# Substitutions in a minibinder against ribosomal protein uL1

The target was large ribosomal subunit protein uL1 from the TACK group.

Target sequence: MPPPRLKEREVKEAIKKALDSPSRNFLESVDIIIVFKGLDLKRDLSARISDVLELPAPRKSKKPKICVIGTGGVLVKAREAKADTILSKEDLDKIKDDKRALKKLAQQHDFFLVSTDILPTVGRILGPILGPRGKTPIPVRFPQDDVAAIMEKMRRSIRLRMRDQPVLQVSIGTRDMSTEDLYKNFQAVMDYLSKKYHNLDQIIKDIYFKTTMGPPVKVAI

Starting binder sequence: SEVQRKIQEYLDSIPYDFFKLFFFAGDRKELRRQYKRLAKTSEKKFREFLREVRPDISDEEIERIMREEFEKARKEIREMFRAMEKEFYGDDS

Modelled complex:
Amino acid sequence: MPPPRLKEREVKEAIKKALDSPSRNFLESVDIIIVFKGLDLKRDLSARISDVLELPAPRKSKKPKICVIGTGGVLVKAREAKADTILSKEDLDKIKDDKRALKKLAQQHDFFLVSTDILPTVGRILGPILGPRGKTPIPVRFPQDDVAAIMEKMRRSIRLRMRDQPVLQVSIGTRDMSTEDLYKNFQAVMDYLSKKYHNLDQIIKDIYFKTTMGPPVKVAI
Amino acid sequence: SEVQRKIQEYLDSIPYDFFKLFFFAGDRKELRRQYKRLAKTSEKKFREFLREVRPDISDEEIERIMREEFEKARKEIREMFRAMEKEFYGDDS
């Protein structure tokens, strides 16, 4: 796998330049925008992205919300680890025909952990709502998987989503983070991409950094 | 061994890629087409991974691992896929 031809200095300069935009009365996010070429996202659905990436320098503000849907021991562990919402299969069945309730559940949570024994049922009920939102459920095998460890990983993670357009836009932190920490998070995104795409260097068209209200800054290659 | 651990970790990661197809495909026909495509790609990529982690691996040893270890993963994926397909689309007559 050929390495990306991005130099640390050029990436850090782009980050610094993006942070030069005027600050606002609210804490802005810092985003990467990666534009791809040569991907056929309609014909090759495996080239699409719906994944979770643990950040080496997680943001301190607005932690992800986690919904756990499961049976038996998974529910117990989720309660001990203080999941934001915990649903049994029976709890989900009670609202399965209430699209407004399901959409609210989807809107209010960033991650959905689902016991593998009920995964097909949960996928059928929530899949039509979670899929378009890029919130694919994360399977949990009990007792093989450590529920608390997975939840802590999710609290340090972001969603990566690329479906129809060959553009990945990802929030890697907030304006109050150091250039060094933002660079570490950028490297984690690039490492994820290099593992997913064998020919990554050949399919990247452009990389930008921006704050919420600031202009995009292109990375010099 | 460390090599065997890497192999098992790779095998454990494959089912999630198939699971995600249910959230990308629009209907049963598309789902089945993408399943077949991904299954073929997964096999090819796993063979490439074996050569990467064991550069001196023989073709005979690769085929043994495919028969004995990859086939277990393939069976698990088929079972998950059938259960999910039934839940998403109902029984296929």
């Amino acid at each position: 796998m050929p390495p990306p031809r991005l130099k640390e200095r050029e990436v850090k300069e782009a980050i610094k330049k993006a942070l030069d935009s005027p600050s606002r009365n609210f804490l802005e996010s810092v985003d990467i925008i990666i534009v791809f070429k040569g991907l056929d996202l309609k014909r090759d659905l495996s080239a699409r992205i719906s994944d979770v990436l643990e950040l080496p320098a997680p943001r301190k503000s607005k932690k992800p919300k986690i919904c756990v849907i499961g049976t038996g021991g998974v529910l117990v562990k989720a309660r001990e680890a203080k999941a934001d919402t915990i649903l049994s299969k029976e709890d989900l069945d009670k609202i399965k025909d209430d699209k407004r309730a399901l959409k609210k559940l989807a809107q209010q949570h960033d991650f959905f952990l689902v016991s593998t024994d009920i995964l097909p049922t949960v996928g059928r009920i929530l899949g039509p709502i979670l899929g378009p939102r890029g919130k694919t459920p994360i399977p949990v095998r009990f007792p093989q998987d450590d529920v608390a460890a997975i939840m802590e990983k999710m609290r340090r993670s972001i969603r990566l989503r690329m479906r129809d357009q060959p553009v990945l836009q990802v929030s890697i932190g907030t304006r109050d983070m150091s250039t060094e920490d933002l660079y570490k998070n950028f490297q984690a995104v690039m490492d994820y991409l290099s593992k997913k795409y064998h020919n990554l260097d050949q399919i990247i068209k452009d990389i930008y950094f921006k704050t919420t209200m600031g202009p995009p800054v292109k990375v010099a290659i | 061994s460390e090599v065997q651990r890497k192999i098992q970790e790779y095998l454990d990661s494959i089912p999630y890629d198939f699971f995600k197809l249910f959230f990308f495909a629009g209907d049963r026909k598309e789902l089945r087409r993408q399943y077949k495509r991904l299954a073929k790609t997964s096999e090819k990529k796993f063979r490439e991974f074996l050569r990467e982690v064991r550069p001196d691996i023989s073709d005979e040893e690769i085929e043994r691992i495919m028969r004995e270890e990859f086939e277990k993963a393939r069976k698990e994926i088929r079972e998950m896929f059938r259960a999910m397909e039934k839940e998403f689309y109902g029984d296929d007559s």

The structures and binding effects reported here, however plausible, were computed rather than measured.

## 1. Binder positions 16 and 24

The binder with threonine in place of Tyr16 and glutamate in place of Phe24 was predicted to fall far short of the starting sequence, which was kept. In helix 1, Tyr16 had rested on target Pro139, and Phe24 on target Leu45, Arg48 and Ser50. The variant could not be placed reliably, possibly because both aromatic surfaces were lost.

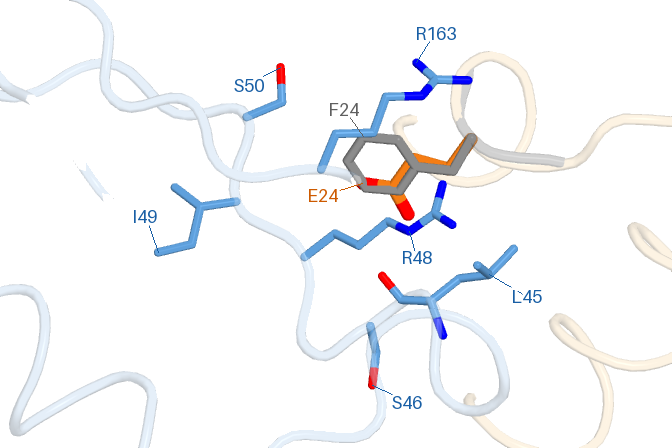
Glutamate (orange) in place of Phe24 (gray), overlaid on the earlier pose, with target Leu45, Arg48 and Ser50 (blue). Here and below, any dashes link polar atoms that lie close in one sampled model; the text goes by what most predictions agree on, which may be fewer bonds.

## 2. Binder positions 19, 23 and 37

Introducing methionine in place of Phe19, tyrosine in place of Phe23 and histidine in place of Arg37 hurt predicted binding, and the variant was dropped. Its pose was uncertain. Phe23 had lain against target Gly123, Gly127 and Gly131, where an added hydroxyl may fit poorly. Histidine was unlikely to preserve the salt bridge from Arg37 to target Asp44.

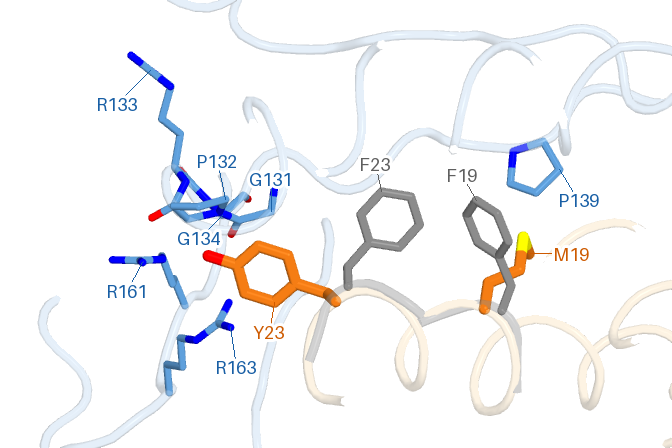
Tyrosine in place of Phe23 and methionine in place of Phe19, overlaid on the earlier pose, with target Gly131 and Pro139.

## 3. Binder positions 33 and 34

When tyrosine in place of Arg33 and arginine in place of Gln34 were modeled, the complex was destabilized, and neither was kept. In helix 2, Arg33 had only grazed target Arg43, whereas Gln34 had hydrogen-bonded to the backbone of target Arg43 and Leu45. Those bonds may have been disrupted, but no dependable pose emerged.

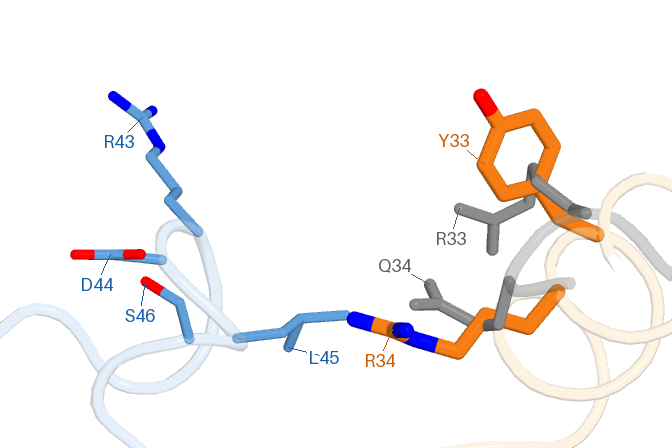
Arginine in place of Gln34 and tyrosine in place of Arg33, with target Arg43 to Ser46.

## 4. Binder positions 34 and 45

For glutamate in place of Gln34 and arginine in place of Lys45, the prediction was that binding deteriorated, so the parent sequence stood. Lys45 had only brushed target Lys196. Glutamate lacks the amide donor that Gln34 could offer the target backbone, but an unresolved pose left the cause open.

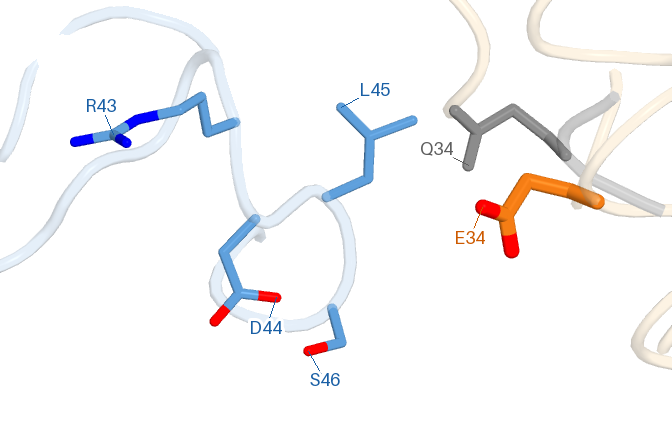
Glutamate in place of Gln34, with target Arg43 to Ser46.

## 5. Binder positions 19, 20 and 87

By the model's reckoning, the variant with isoleucine in place of Phe19, leucine in place of Lys20 and tyrosine in place of Glu87 was a far weaker binder than the parent sequence. It had no reliable pose and was discarded. Phe19 had contacted target Leu119, Thr136 and Pro137. Lys20 and Glu87 had formed salt bridges with target Asp51 and Arg124, respectively, and removing both charges was plausibly costly.

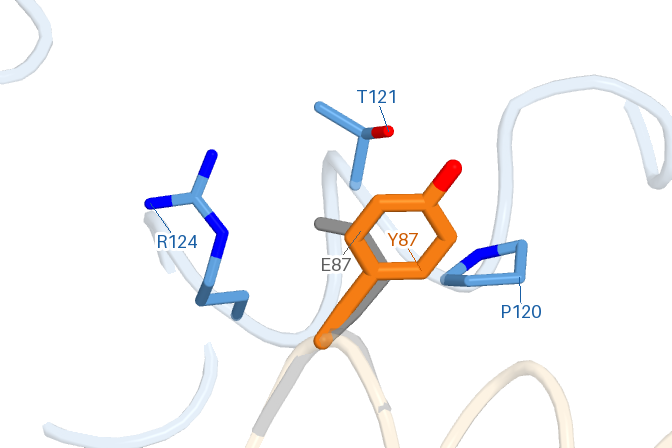
Tyrosine in place of Glu87, overlaid on the earlier pose, with target Pro120, Thr121 and Arg124.

## 6. Binder positions 16, 19 and 20

The computed effect of arginine in place of Tyr16, leucine in place of Phe19 and alanine in place of Lys20 was to boost binding, and all three entered the parent sequence. Position 16 left target Pro139 and took over the salt bridge to target Asp51 from Lys20. Leu19 covered that proline while retaining target Leu119 and Thr136. The substitutions thus appeared to compensate for one another.

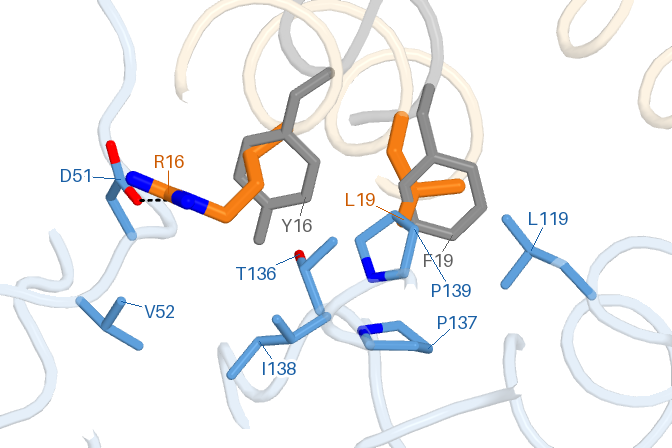
Leucine in place of Phe19 and arginine in place of Tyr16, with target Asp51, Leu119, Thr136 and Pro139.

## 7. Binder positions 10 and 42

The binder with arginine in place of Tyr10 and asparagine in place of Ser42 was predicted to underperform the parent sequence and was set aside. Neither original residue had consistently touched the target, and afterward Arg10 merely skimmed target Lys195. The contacts did not explain the decline.

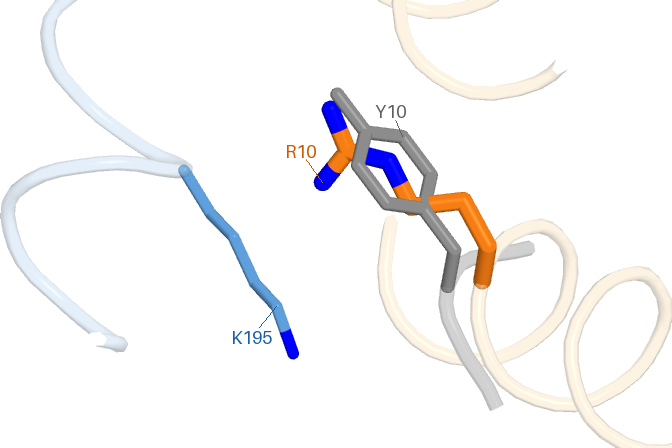
Arginine in place of Tyr10, with target Lys195.

## 8. Binder positions 52 and 88

Introducing histidine in place of Glu52 and methionine in place of Phe88 helped predicted binding, and both were carried forward. Position 52 lost a hydrogen bond to the backbone of target Met1, and position 88, in helix 3, lost its packing against target Gly123 and Arg124. These losses left the gain unexplained.

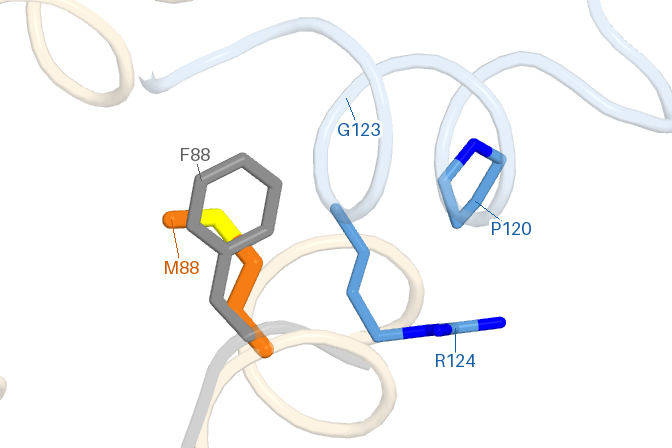
Methionine in place of Phe88, with target Pro120, Gly123 and Arg124.

## 9. Binder positions 13 and 24

When phenylalanine in place of Ser13 and tryptophan in place of Phe24 were modeled, the complex was stabilized, and both were retained. Ser13 had made no lasting contact, whereas Phe13 lay against target Tyr192, Lys195 and Lys196, whose ring and long aliphatic stems can suit an aromatic partner. Trp24 left target Leu45 but kept target Arg48, Ser50 and Arg163, and its backbone hydrogen-bonded to the last.

The pose shifted, and binder Glu9 gained a salt bridge to target Lys195. Broader aromatic packing may have helped, although this step isolated neither substitution.

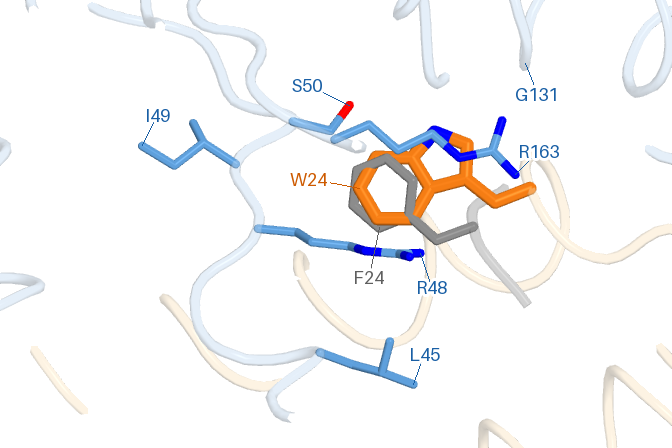
Tryptophan in place of Phe24, with target Arg48, Ser50, Gly131 and Arg163.

## 10. Binder positions 9, 13 and 37

For aspartate in place of Glu9, valine in place of Phe13 and tryptophan in place of Arg37, predicted binding deteriorated sharply, and none was kept. Asp9 and Val13, probably too short, lost the contacts around target Lys195, including the salt bridge. Trp37 traded a hydrogen bond to the backbone of target Lys42 for packing against target Leu45.

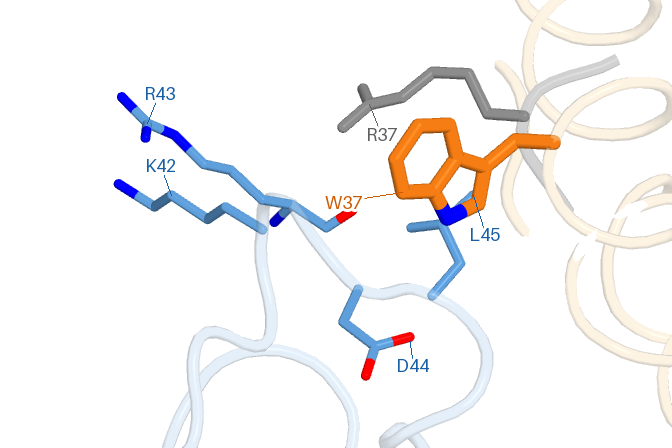
Tryptophan in place of Arg37, with target Lys42 to Leu45.

## 11. Binder positions 9, 13 and 20

According to the model, the variant with lysines in place of Glu9 and Phe13 and asparagine in place of Ala20 bound far more weakly than the parent sequence, which was retained. Neither lysine held the former contacts, perhaps through repulsion by target Lys195 and Lys196. New hydrogen bonds from Asn20 to target Thr136 and the backbone of target Ser50 apparently did not compensate.

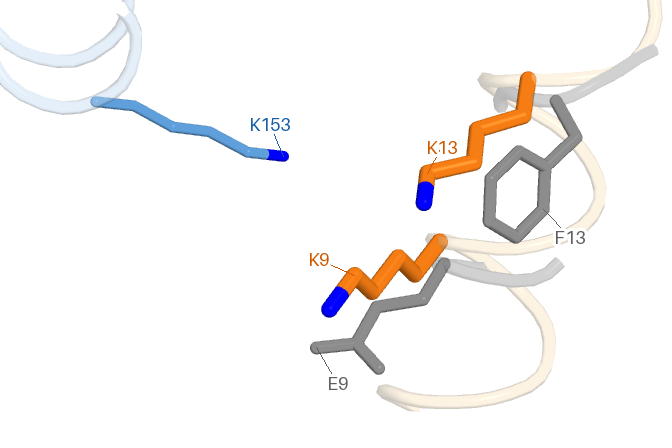
Lysines in place of Phe13 and Glu9, with the earlier binder overlaid on the new pose and target Lys153 shown.

## 12. Binder positions 20 and 87

The computed effect of serine in place of Ala20 and glutamine in place of Glu87 was to reduce binding greatly, and both were discarded. Position 20 remained in marginal contact. Gln87 kept target Pro120 but lost the hydrogen bond to target Thr121 and the salt bridge to target Arg124. This suggested that the charge mattered, although binder Trp24 and Met88 also lost packing.

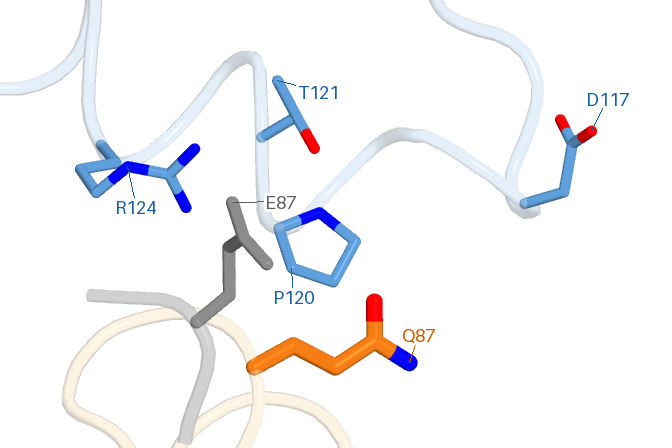
Glutamine in place of Glu87, with target Pro120, Thr121 and Arg124.

## 13. Binder positions 13, 24 and 38

The binder with valine in place of Phe13, glutamine in place of Trp24 and phenylalanine in place of Leu38 was predicted to trail the parent sequence by a wide margin and was dropped. Val13 left the patch around target Tyr192, Gln24 lost target Arg48, Ser50 and Arg163, and Phe38 lost the hold that leucine had on target Leu45 and Ser46. Any of these losses could have contributed.

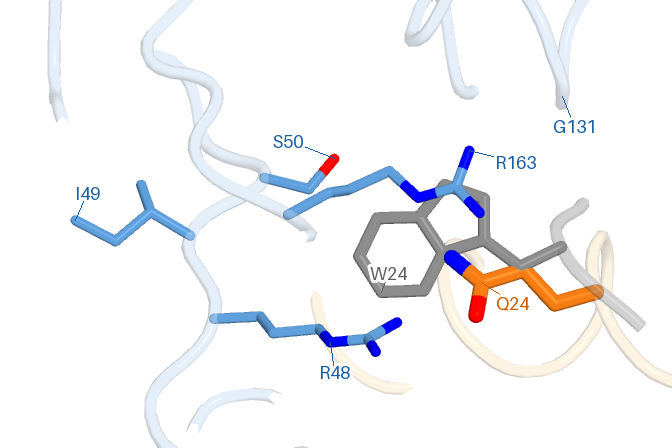
Glutamine in place of Trp24, with target Arg48, Ser50 and Arg163.

## 14. Binder positions 13, 37 and 84

Introducing serine in place of Phe13, lysine in place of Arg37 and phenylalanine in place of Met84 severely hurt predicted binding, leaving the parent sequence unchanged. Ser13 gave up the packing around target Tyr192, and Lys37 lost the hydrogen bond to target Lys42. Flexible Met84 had reached target Leu119 and Pro120, whereas the rigid ring met only the proline.

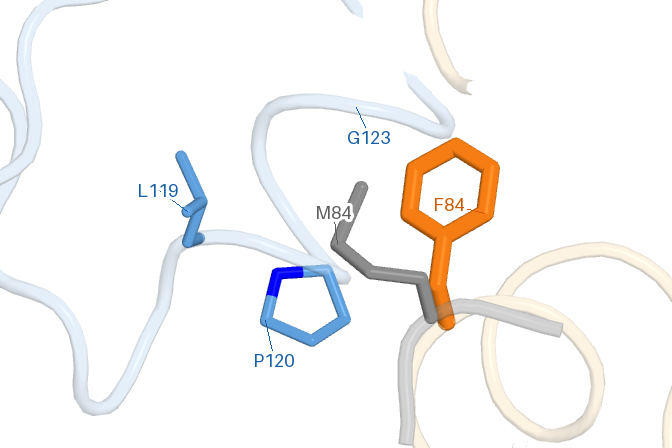
Phenylalanine in place of Met84, with target Leu119, Pro120 and Gly123.

## 15. Binder positions 10, 34 and 41

When arginine in place of Tyr10, aspartate in place of Gln34 and isoleucine in place of Thr41 were modeled, the complex was stabilized, and all three were adopted. Positions 10 and 41 had made only glancing contact. Arg10 now hydrogen-bonded to the backbone of target Lys196, and Ile41 rested against target Asp44. Asp34 stayed on target Leu45.

Arg10 had accompanied a decline in step 7, so its value may have depended on the shifted pose, or the other substitutions may have decided both outcomes.

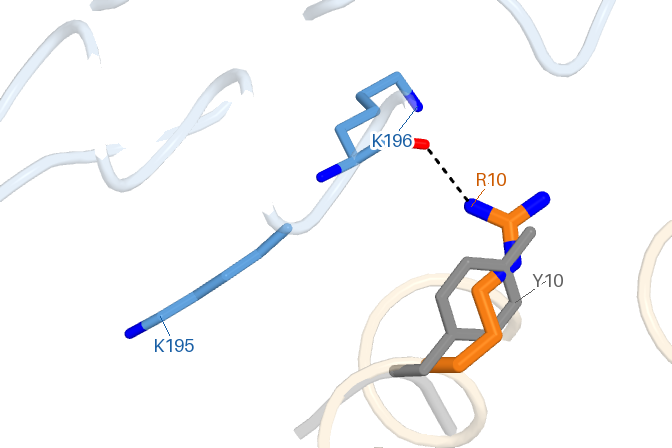
Arginine in place of Tyr10, with target Lys195 and Lys196.

## Final design and target preferences

The best design combined steps 6, 8, 9 and 15. It had a confidently modeled interface and was predicted to bind far better than the starting sequence.

Final binder sequence: SEVQRKIQERLDFIPRDFLALFFWAGDRKELRRDYKRLAKISEKKFREFLRHVRPDISDEEIERIMREEFEKARKEIREMFRAMEKEMYGDDS

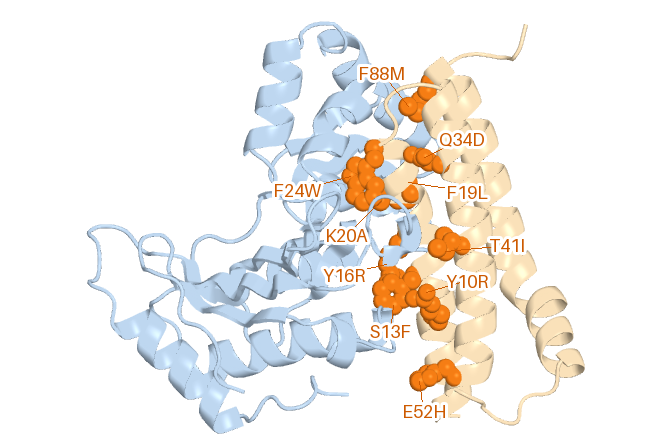
The final complex, with the target pale blue, the binder pale orange and side chains that differ from the start as orange spheres.

The predictions favored an aromatic face on binder helix 1: Phe13 against target Tyr192, Lys195 and Lys196, Phe23 over target Gly123 and Gly127, and Trp24 among target Arg48, Ser50 and Arg163. Nonaromatic hydrophobic residues completed the packing, with binder Leu19 on target Pro139, Leu38 on target Leu45, and Met84 on target Leu119 and Pro120.

They also favored complementary charges, pairing binder Glu9, Arg16 and Glu87 with target Lys195, Asp51 and Arg124, respectively, along with an arginine at binder position 37 to reach the target backbone. They disfavored variants with small or polar residues at binder positions 13 and 24, a shortened or reversed charge at 9, or a neutral residue at 87. Because every step combined substitutions, these preferences for individual positions remained inferences.